Scientist: The target is bacterial large ribosomal subunit protein uL29: MKPLNADQLRRMSLAELQKELDNLRNEQYRARVQKTIGQLKDTDSMRQIRRNIARITTIINEKRREANL

The starting nanobody, numbered sequentially like the target, is: QVQLVESGGGSVQAGGSLRLSCAASGYTSSIDIMGWFRQAPGKEREGVAALNWDDGSTYYADSVKGRFTVSLDNAKNTVYLQMNSLKPEDTALYYCAARLTFSSDPLDPNSMLYWGQGTQVTVSA

Predicted starting complex, target first:
């Protein structure tokens, strides 16, 4: 999984960002299940998923603060 | 923002071939998954074929394996669907779609972020 670009994320709407966050949470769940049953081949993917969730969450929070000003 | 424009639809007889094209524009460097979906009248939208933009991995629905090939022309930001040995049950409105993040189920239409307007494929007996 490639790292998400912060400049791209800032161009996206809150609705688009939330959809990609939901997608990442689903992938994180699937990866956790695979790890639990010993079938996760690429353990680095868990870290990349976590990093992209953090990037999206940061941008969502920025946009929400700007809208509440 | 990513814009997707499909082309190449039309009418053919069973056993024929068509090639669909989907031109992507806008901020395309962030696309991870791009694919083809279809919807026949009265049915739900279903995944047909998809590819990972970075490593070229491909995914196919069982109903089209061996008949359809998805491919990428990176220089043109264009994804193709080569459809061979077409059957009447392949008749549908075909959509191009894209998302920014990896998927272990890249044929799930509900996970796609951007959609084209669709191109009709009609296969007569």
């Amino acid at each position: 999984m490639k790292p998400l670009n912060a400049d791209q994320l800032r161009r996206m709407s809150l609705a688009e960002l939330q959809k990609e966050l939901d997608n990442l949470r689903n992938e994180q769940y699937r990866a956790r299940v695979q790890k639990t049953i010993g079938q996760l081949k690429d353990t680095d993917s868990m870290r990349q998923i976590r990093r992209n969730i953090a990037r999206i969450t940061t941008i969502i929070n920025e946009k929400r603060r700007e809208a509440n000003l | 923002q990513v814009q997707l424009v499909e082309s190449g639809g039309g009418s053919v007889q069973a056993g024929g071939s068509l090639r669909l094209s989907c031109a992507a524009s806008g901020y395309t460097s962030s696309i991870d998954i791009m694919g083809w979906f279809r919807q026949a009248p009265g049915k739900e939208r279903e995944g047909v074929a998809a590819l990972n933009w970075d490593d070229g991995s491909t995914y196919y629905a069982d109903s089209v394996k061996g008949r359809f090939t998805v491919s990428l022309d990176n220089a043109k930001n264009t994804v193709y669907l080569q459809m061979n040995s077409l059957k009447p049950e392949d008749t549908a409105l075909y959509y191009c779609a894209a998302r920014l993040t990896f998927s272990s189920d890249p044929l799930d239409p509900n996970s796609m972020l951007y959609w084209g307007q669709g191109t009709q494929v009609t296969v007569s007996a």

All structures and binding effects here are computed, not measured.

Should S103D, S104N and L113Y, all in CDR3, make it bind worse?

Colleague: Yes, far worse, by prediction. The original serines hydrogen-bond to target Glu27, Ser104 also to Arg30, while Leu113 rests against target Glu16, Lys19 and Glu20. The variant has no reliable pose. Aspartate might repel Glu27, but the mutations can't be judged separately.

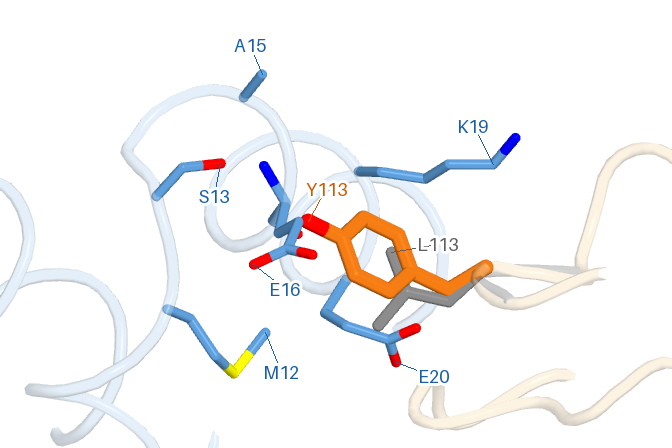
L113Y overlaid on the earlier pose near target Glu16, Lys19 and Glu20, with the old side chain gray, the new orange and target residues blue. The close-ups each come from a single predicted structure, whose polar contacts are dashed; a bond that most other predictions lack is treated as absent in the text.

Scientist: With D54A in CDR2 and L100R and S103L in CDR3, would binding get stronger?

Colleague: No, it is predicted to weaken greatly, and the pose is uncertain. Alanine cannot keep Asp54's salt bridge to target Lys2, leucine cannot keep Ser103's bond to Glu27, and arginine brings charge where Leu100 meets target Met12.

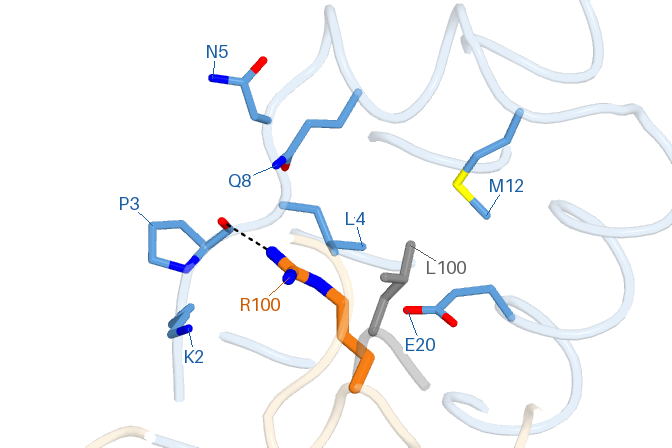
L100R near target Gln8, Met12 and Glu20.

Scientist: How does L100S with T101F fare?

Colleague: Worse in the predictions, with no dependable pose. Serine offers target Met12 little surface. CDR3's Thr101 touches target Leu4 and Leu24 while hydrogen-bonding to Glu20, a double role phenylalanine cannot fill.

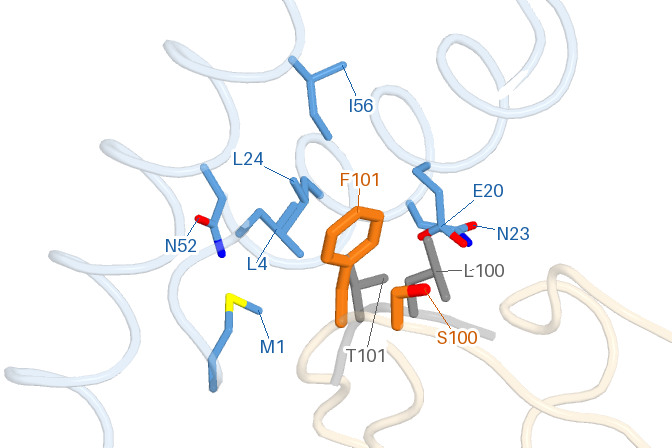
T101F and L100S near target Leu4, Glu20 and Leu24.

Scientist: Should D105Q and L113I, both in CDR3, bind worse than the start?

Colleague: No, they are predicted to bind better, making this the incumbent. Asp105 only grazes target Arg30, whereas the longer glutamine lies against it and forms a hydrogen bond. Ile113 keeps leucine's partners, and the binder's Leu100 gains a backbone bond to target Glu20. Glutamine's reach may help, though it isn't tested alone.

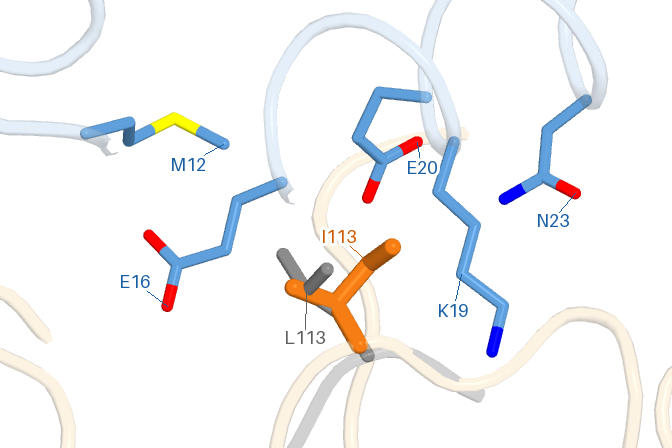
L113I near target Glu16, Lys19 and Glu20.

Scientist: Would S29R in CDR1, together with S103K, strengthen binding?

Colleague: No, predicted binding weakens. Ser29's backbone bonds to target Lys2, but arginine hardly reaches that residue, perhaps through charge repulsion. Lys103 loses serine's bond to target Glu27 and finds no lasting partner, despite their opposite charges. The binder's Tyr27 also loses its bond to target Arg11.

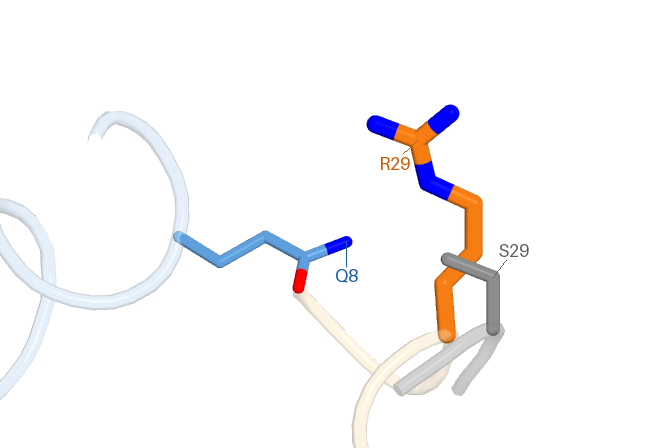
S29R near target Gln8.

Scientist: How do R99G, T101I and S104G in CDR3 compare with the incumbent?

Colleague: They are computed to fare worse. Gly99 gives up arginine's contact with target Asn23, and Gly104 holds Glu27 only through its backbone. Ile101 retains target Leu4 and Leu24 but has no hydroxyl for Glu20. Elsewhere, the binder's Ser29 and Asp54 release target Lys2.

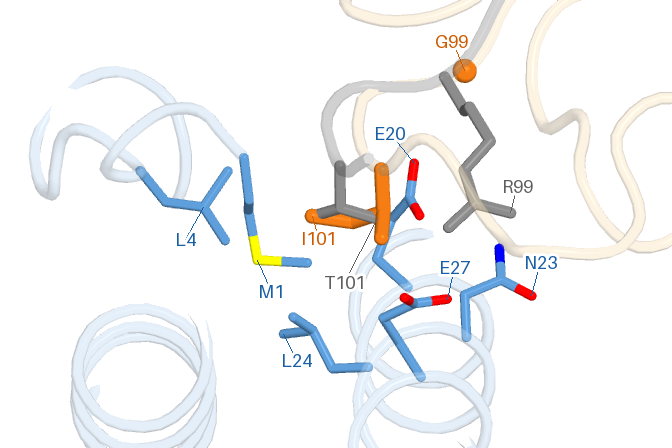
T101I and R99G near target Leu4, Glu20, Asn23 and Leu24.

Scientist: Should D32Y in CDR1, with L100S, bind worse than the incumbent?

Colleague: Yes, worse, as modelled. Tyr32 settles against target Lys2, which aspartate only brushes. Ser100, however, keeps just the backbone bond to target Glu20 and loses leucine's contact with Gln8 and Met12. That lost cover may outweigh the gain.

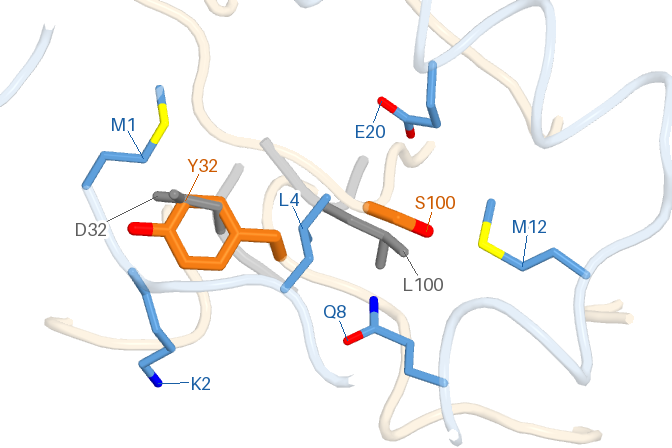
L100S and D32Y near target Lys2, Gln8 and Met12.

Scientist: If the binder carried D32E, L100Y and I113L, would binding get stronger?

Colleague: Yes, in the predictions, and this becomes the incumbent. Glu32 remains peripheral, and Leu113 has isoleucine's partners. Tyr100 keeps target Gln8 and Met12 covered, while the binder's Thr101 and Phe102 gain contact with target Glu20 and Glu27, respectively. CDR3 may sit more snugly, although the Asp54 salt bridge and Ser103 hydrogen bond drop out.

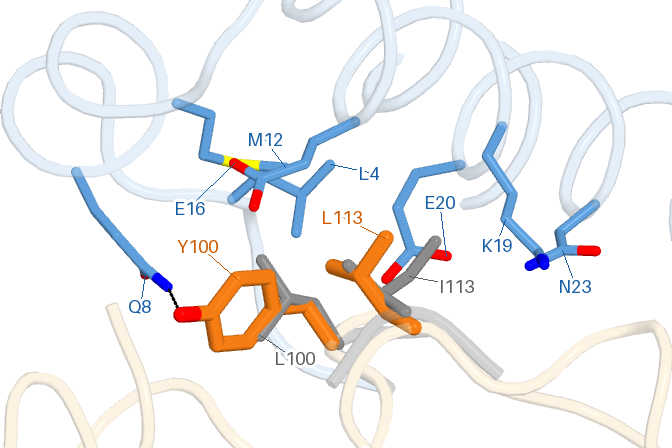
L100Y and I113L near target Gln8, Met12, Glu16 and Lys19.

Scientist: How does a design with Y100S, F102Y and M112A, all in CDR3, fare?

Colleague: It is expected to fare worse. Tyr102 touches target Met1 and Glu27 just as phenylalanine does, but Ala112 loses the backbone bond to target Lys19. Ser100 again uncovers Gln8 and Met12, suggesting that this position needs bulk.

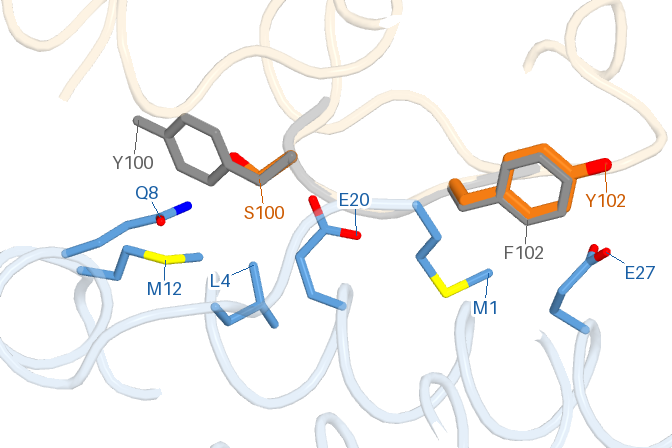
Y100S and F102Y near target Met1, Gln8, Met12 and Glu27.

Scientist: Should I31F alone, in CDR1, bind worse than the incumbent?

Colleague: No, it is predicted to bind better, and it is carried forward. Ile31 has no persistent contact, and phenylalanine only skims target Lys2, so direct contact explains little. The ring may reposition the loop: the binder's Ser30 gains a backbone bond to Lys2. Ser103 also regains target Glu27, while the binder's Gln1 and Met112 lose bonds.

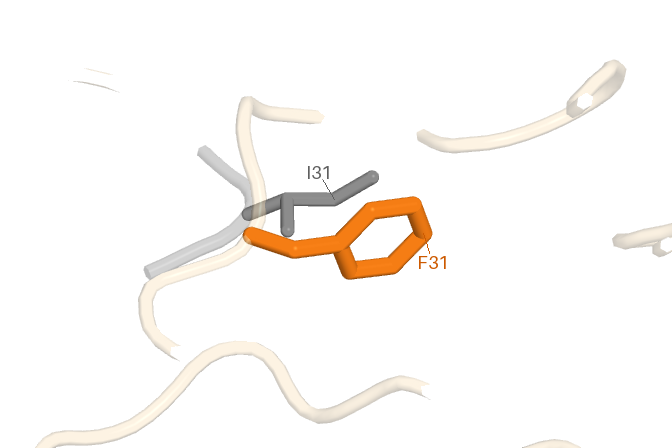
I31F, with no target residue close enough to draw.

Scientist: Would D54T, with Y114N in CDR3, strengthen binding?

Colleague: No, modelled binding falls sharply, and no trustworthy pose emerges. In the incumbent, Asp54 pairs with target Lys2, and Tyr114 both leans on and hydrogen-bonds to target Glu16. Threonine lacks the charge, and asparagine lacks the ring's reach and surface.

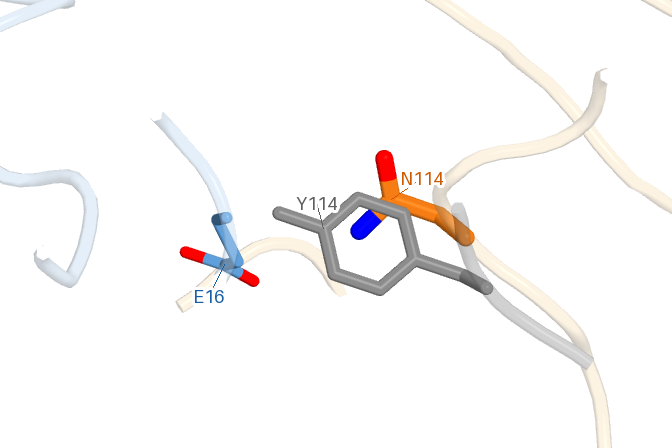
Y114N near target Glu16.

Scientist: How does Y100D fare by itself?

Colleague: Far worse, by prediction, with the pose unresolved. Tyrosine lies against target Met12, its backbone bonded to Glu20. Aspartate would put a negative charge beside both a greasy side chain and another carboxylate, which probably explains the loss.

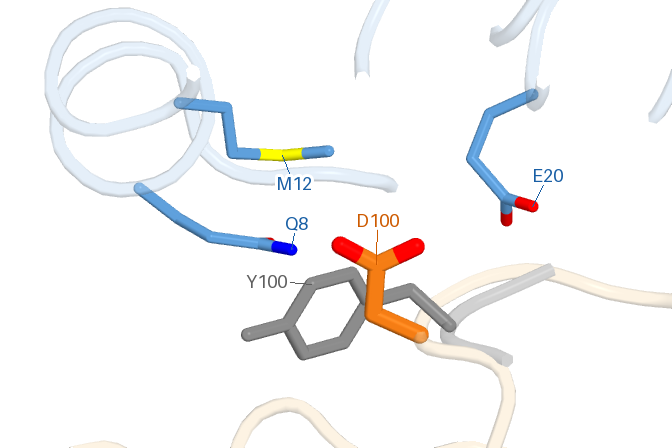
Y100D overlaid on the earlier pose near target Gln8, Met12 and Glu20.

Scientist: Should E32S and T101F, with S111L in CDR3, bind worse than the incumbent?

Colleague: Yes, far worse in the computation, without a credible pose. By now Glu32 touches target Met1 and bonds to Lys2's backbone, and Ser111's backbone bonds to target Asn23. Serine may be too short at 32, and phenylalanine could crowd Thr101's place between target Leu4, Glu20 and Leu24.

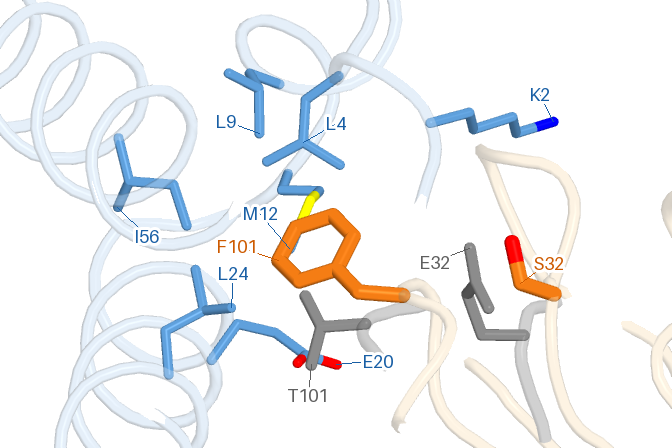
T101F and E32S near target Lys2, Leu4, Glu20 and Leu24.

Scientist: Would T101N alone make binding stronger?

Colleague: No, it is predicted to become much weaker. Asparagine still touches target Leu4 and Leu24 and hydrogen-bonds to Glu20. Yet the binder's backbone bonds to Glu20 from positions 100 and 101 disappear, as does Ser104's bond to target Arg30. Threonine's compact, branched shape seems to seat the loop.

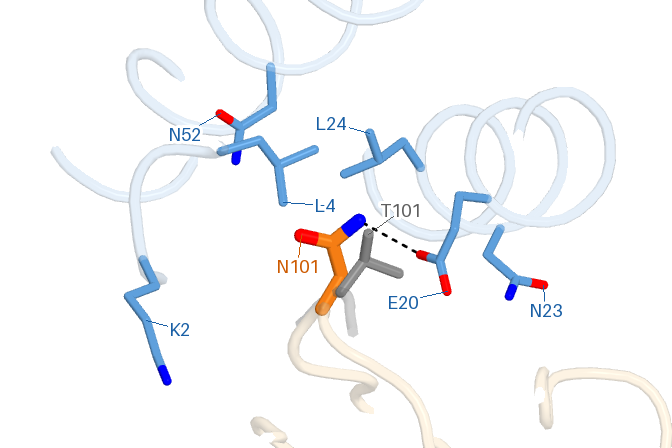
T101N near target Leu4, Glu20 and Leu24.

Scientist: How does S29Q with Y100F compare?

Colleague: It fares better in the predictions and becomes the incumbent. Ser29 contacts target Lys2 and Gln8; glutamine extends across Leu4 and Asn5 too, bonding to the backbone of Pro3 and Asn5. The binder's neighbouring Thr28 gains bonds to Gln8. Phe100 touches target Gln8 and Met12, so tyrosine's hydroxyl looks dispensable. The new CDR1 network is a plausible contributor, but the mutations come together.

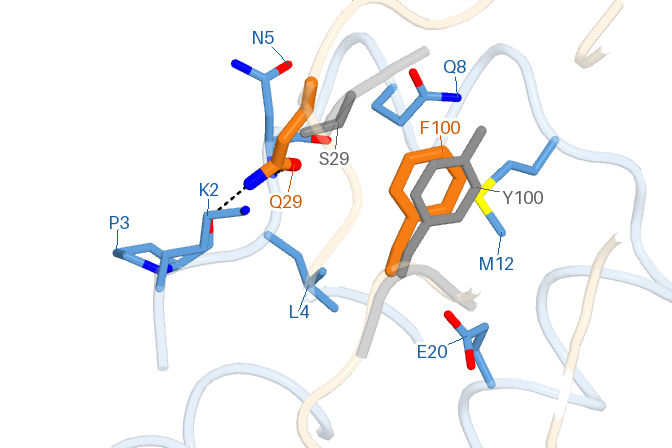
S29Q and Y100F near target Pro3, Asn5, Gln8 and Met12.

Scientist: Should F31L with L113N bind worse than the incumbent?

Colleague: Yes, far worse, as predicted, and the pose is doubtful. Phe31's backbone now bonds to target Lys2, an arrangement leucine might disturb. Polar asparagine probably suits the carbon stems of target Glu16, Lys19 and Glu20 less well than Leu113 does.

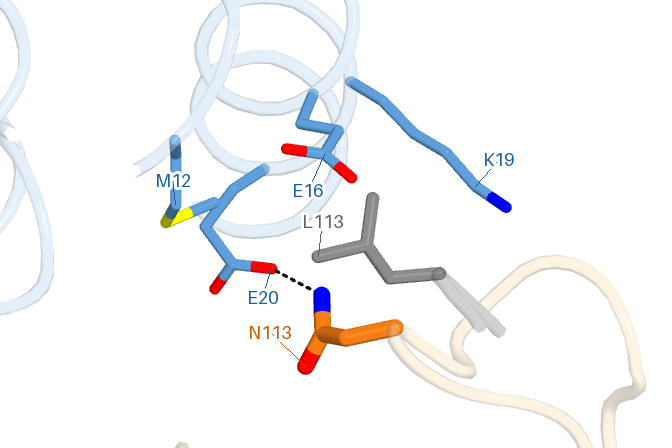
L113N near target Glu16, Lys19 and Glu20.

Scientist: If the binder carried just L113F, would binding strengthen?

Colleague: No, predicted binding weakens drastically, leaving no convincing pose. Leucine and isoleucine both fit against target Glu16, Lys19 and Glu20. Phenylalanine is hydrophobic too, so its size or flat shape is the likely problem, consistent with the earlier design containing Tyr113.

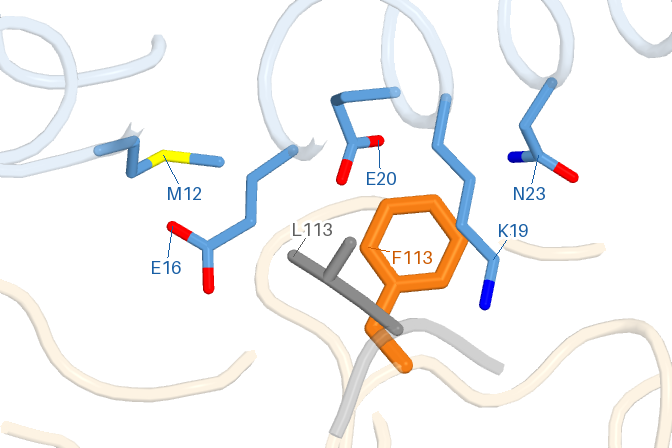
L113F near target Met12, Glu16, Lys19 and Glu20.

Scientist: How does D54N with Q105I fare?

Colleague: About equally, by prediction, so the incumbent stays. Asn54 still touches target Lys2 without the salt bridge, and Ile105 lies against target Arg30 as glutamine does. The binder's Glu32 and Ser103 pick up bonds to target Lys2 and Glu27, respectively, possibly compensating.

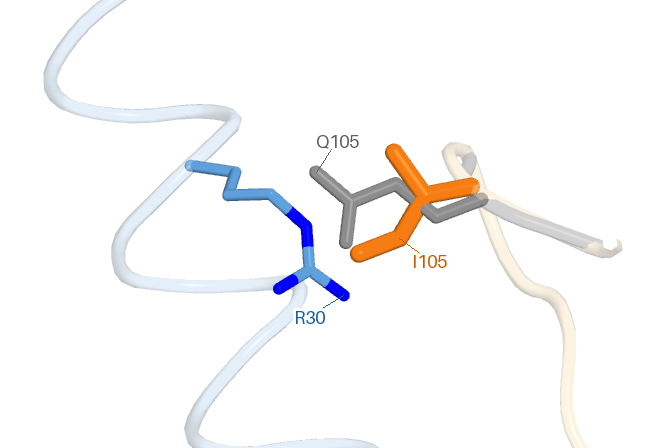
Q105I near target Arg30.

Scientist: Which design is best overall?

Colleague: The one carrying S29Q, I31F, D32E, L100F and D105Q, with Leu113 restored. It is predicted to bind far better than the start, with a confidently modelled interface: QVQLVESGGGSVQAGGSLRLSCAASGYTQSFEIMGWFRQAPGKEREGVAALNWDDGSTYYADSVKGRFTVSLDNAKNTVYLQMNSLKPEDTALYYCAARFTFSSQPLDPNSMLYWGQGTQVTVSA

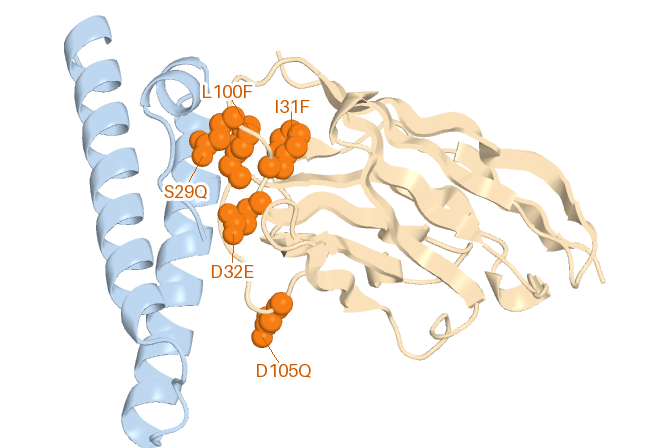
The final complex, with the target pale blue, the binder pale orange and side chains differing from the start as orange spheres.

Scientist: What does this target want from a binder?

Colleague: The predictions favor a CDR3 fitted against the target's helical surface. Position 100 suits a large hydrophobic or aromatic side chain over target Met12. Position 101 suits threonine, touching target Leu4 and Leu24 while bonding to Glu20. Position 113 suits leucine or isoleucine, which fit against the stems of charged residues.

Around that core, favored designs keep an aromatic ring at 102 by target Met1, Ser104 on target Glu27 and Tyr114 on target Glu16, though none is tested alone. In CDR1, they pair Phe31 with Gln29, whose amide reaches the backbone of the target's N-terminal loop. Positions 54 and 105 look more tolerant, and the salt bridge to target Lys2 appears optional.

The predictions disfavor small or charged residues at 100, asparagine at 101 and an aromatic ring at 113. With less certainty, they also discourage bulk at 101, a polar residue at 113 and arginine at 29.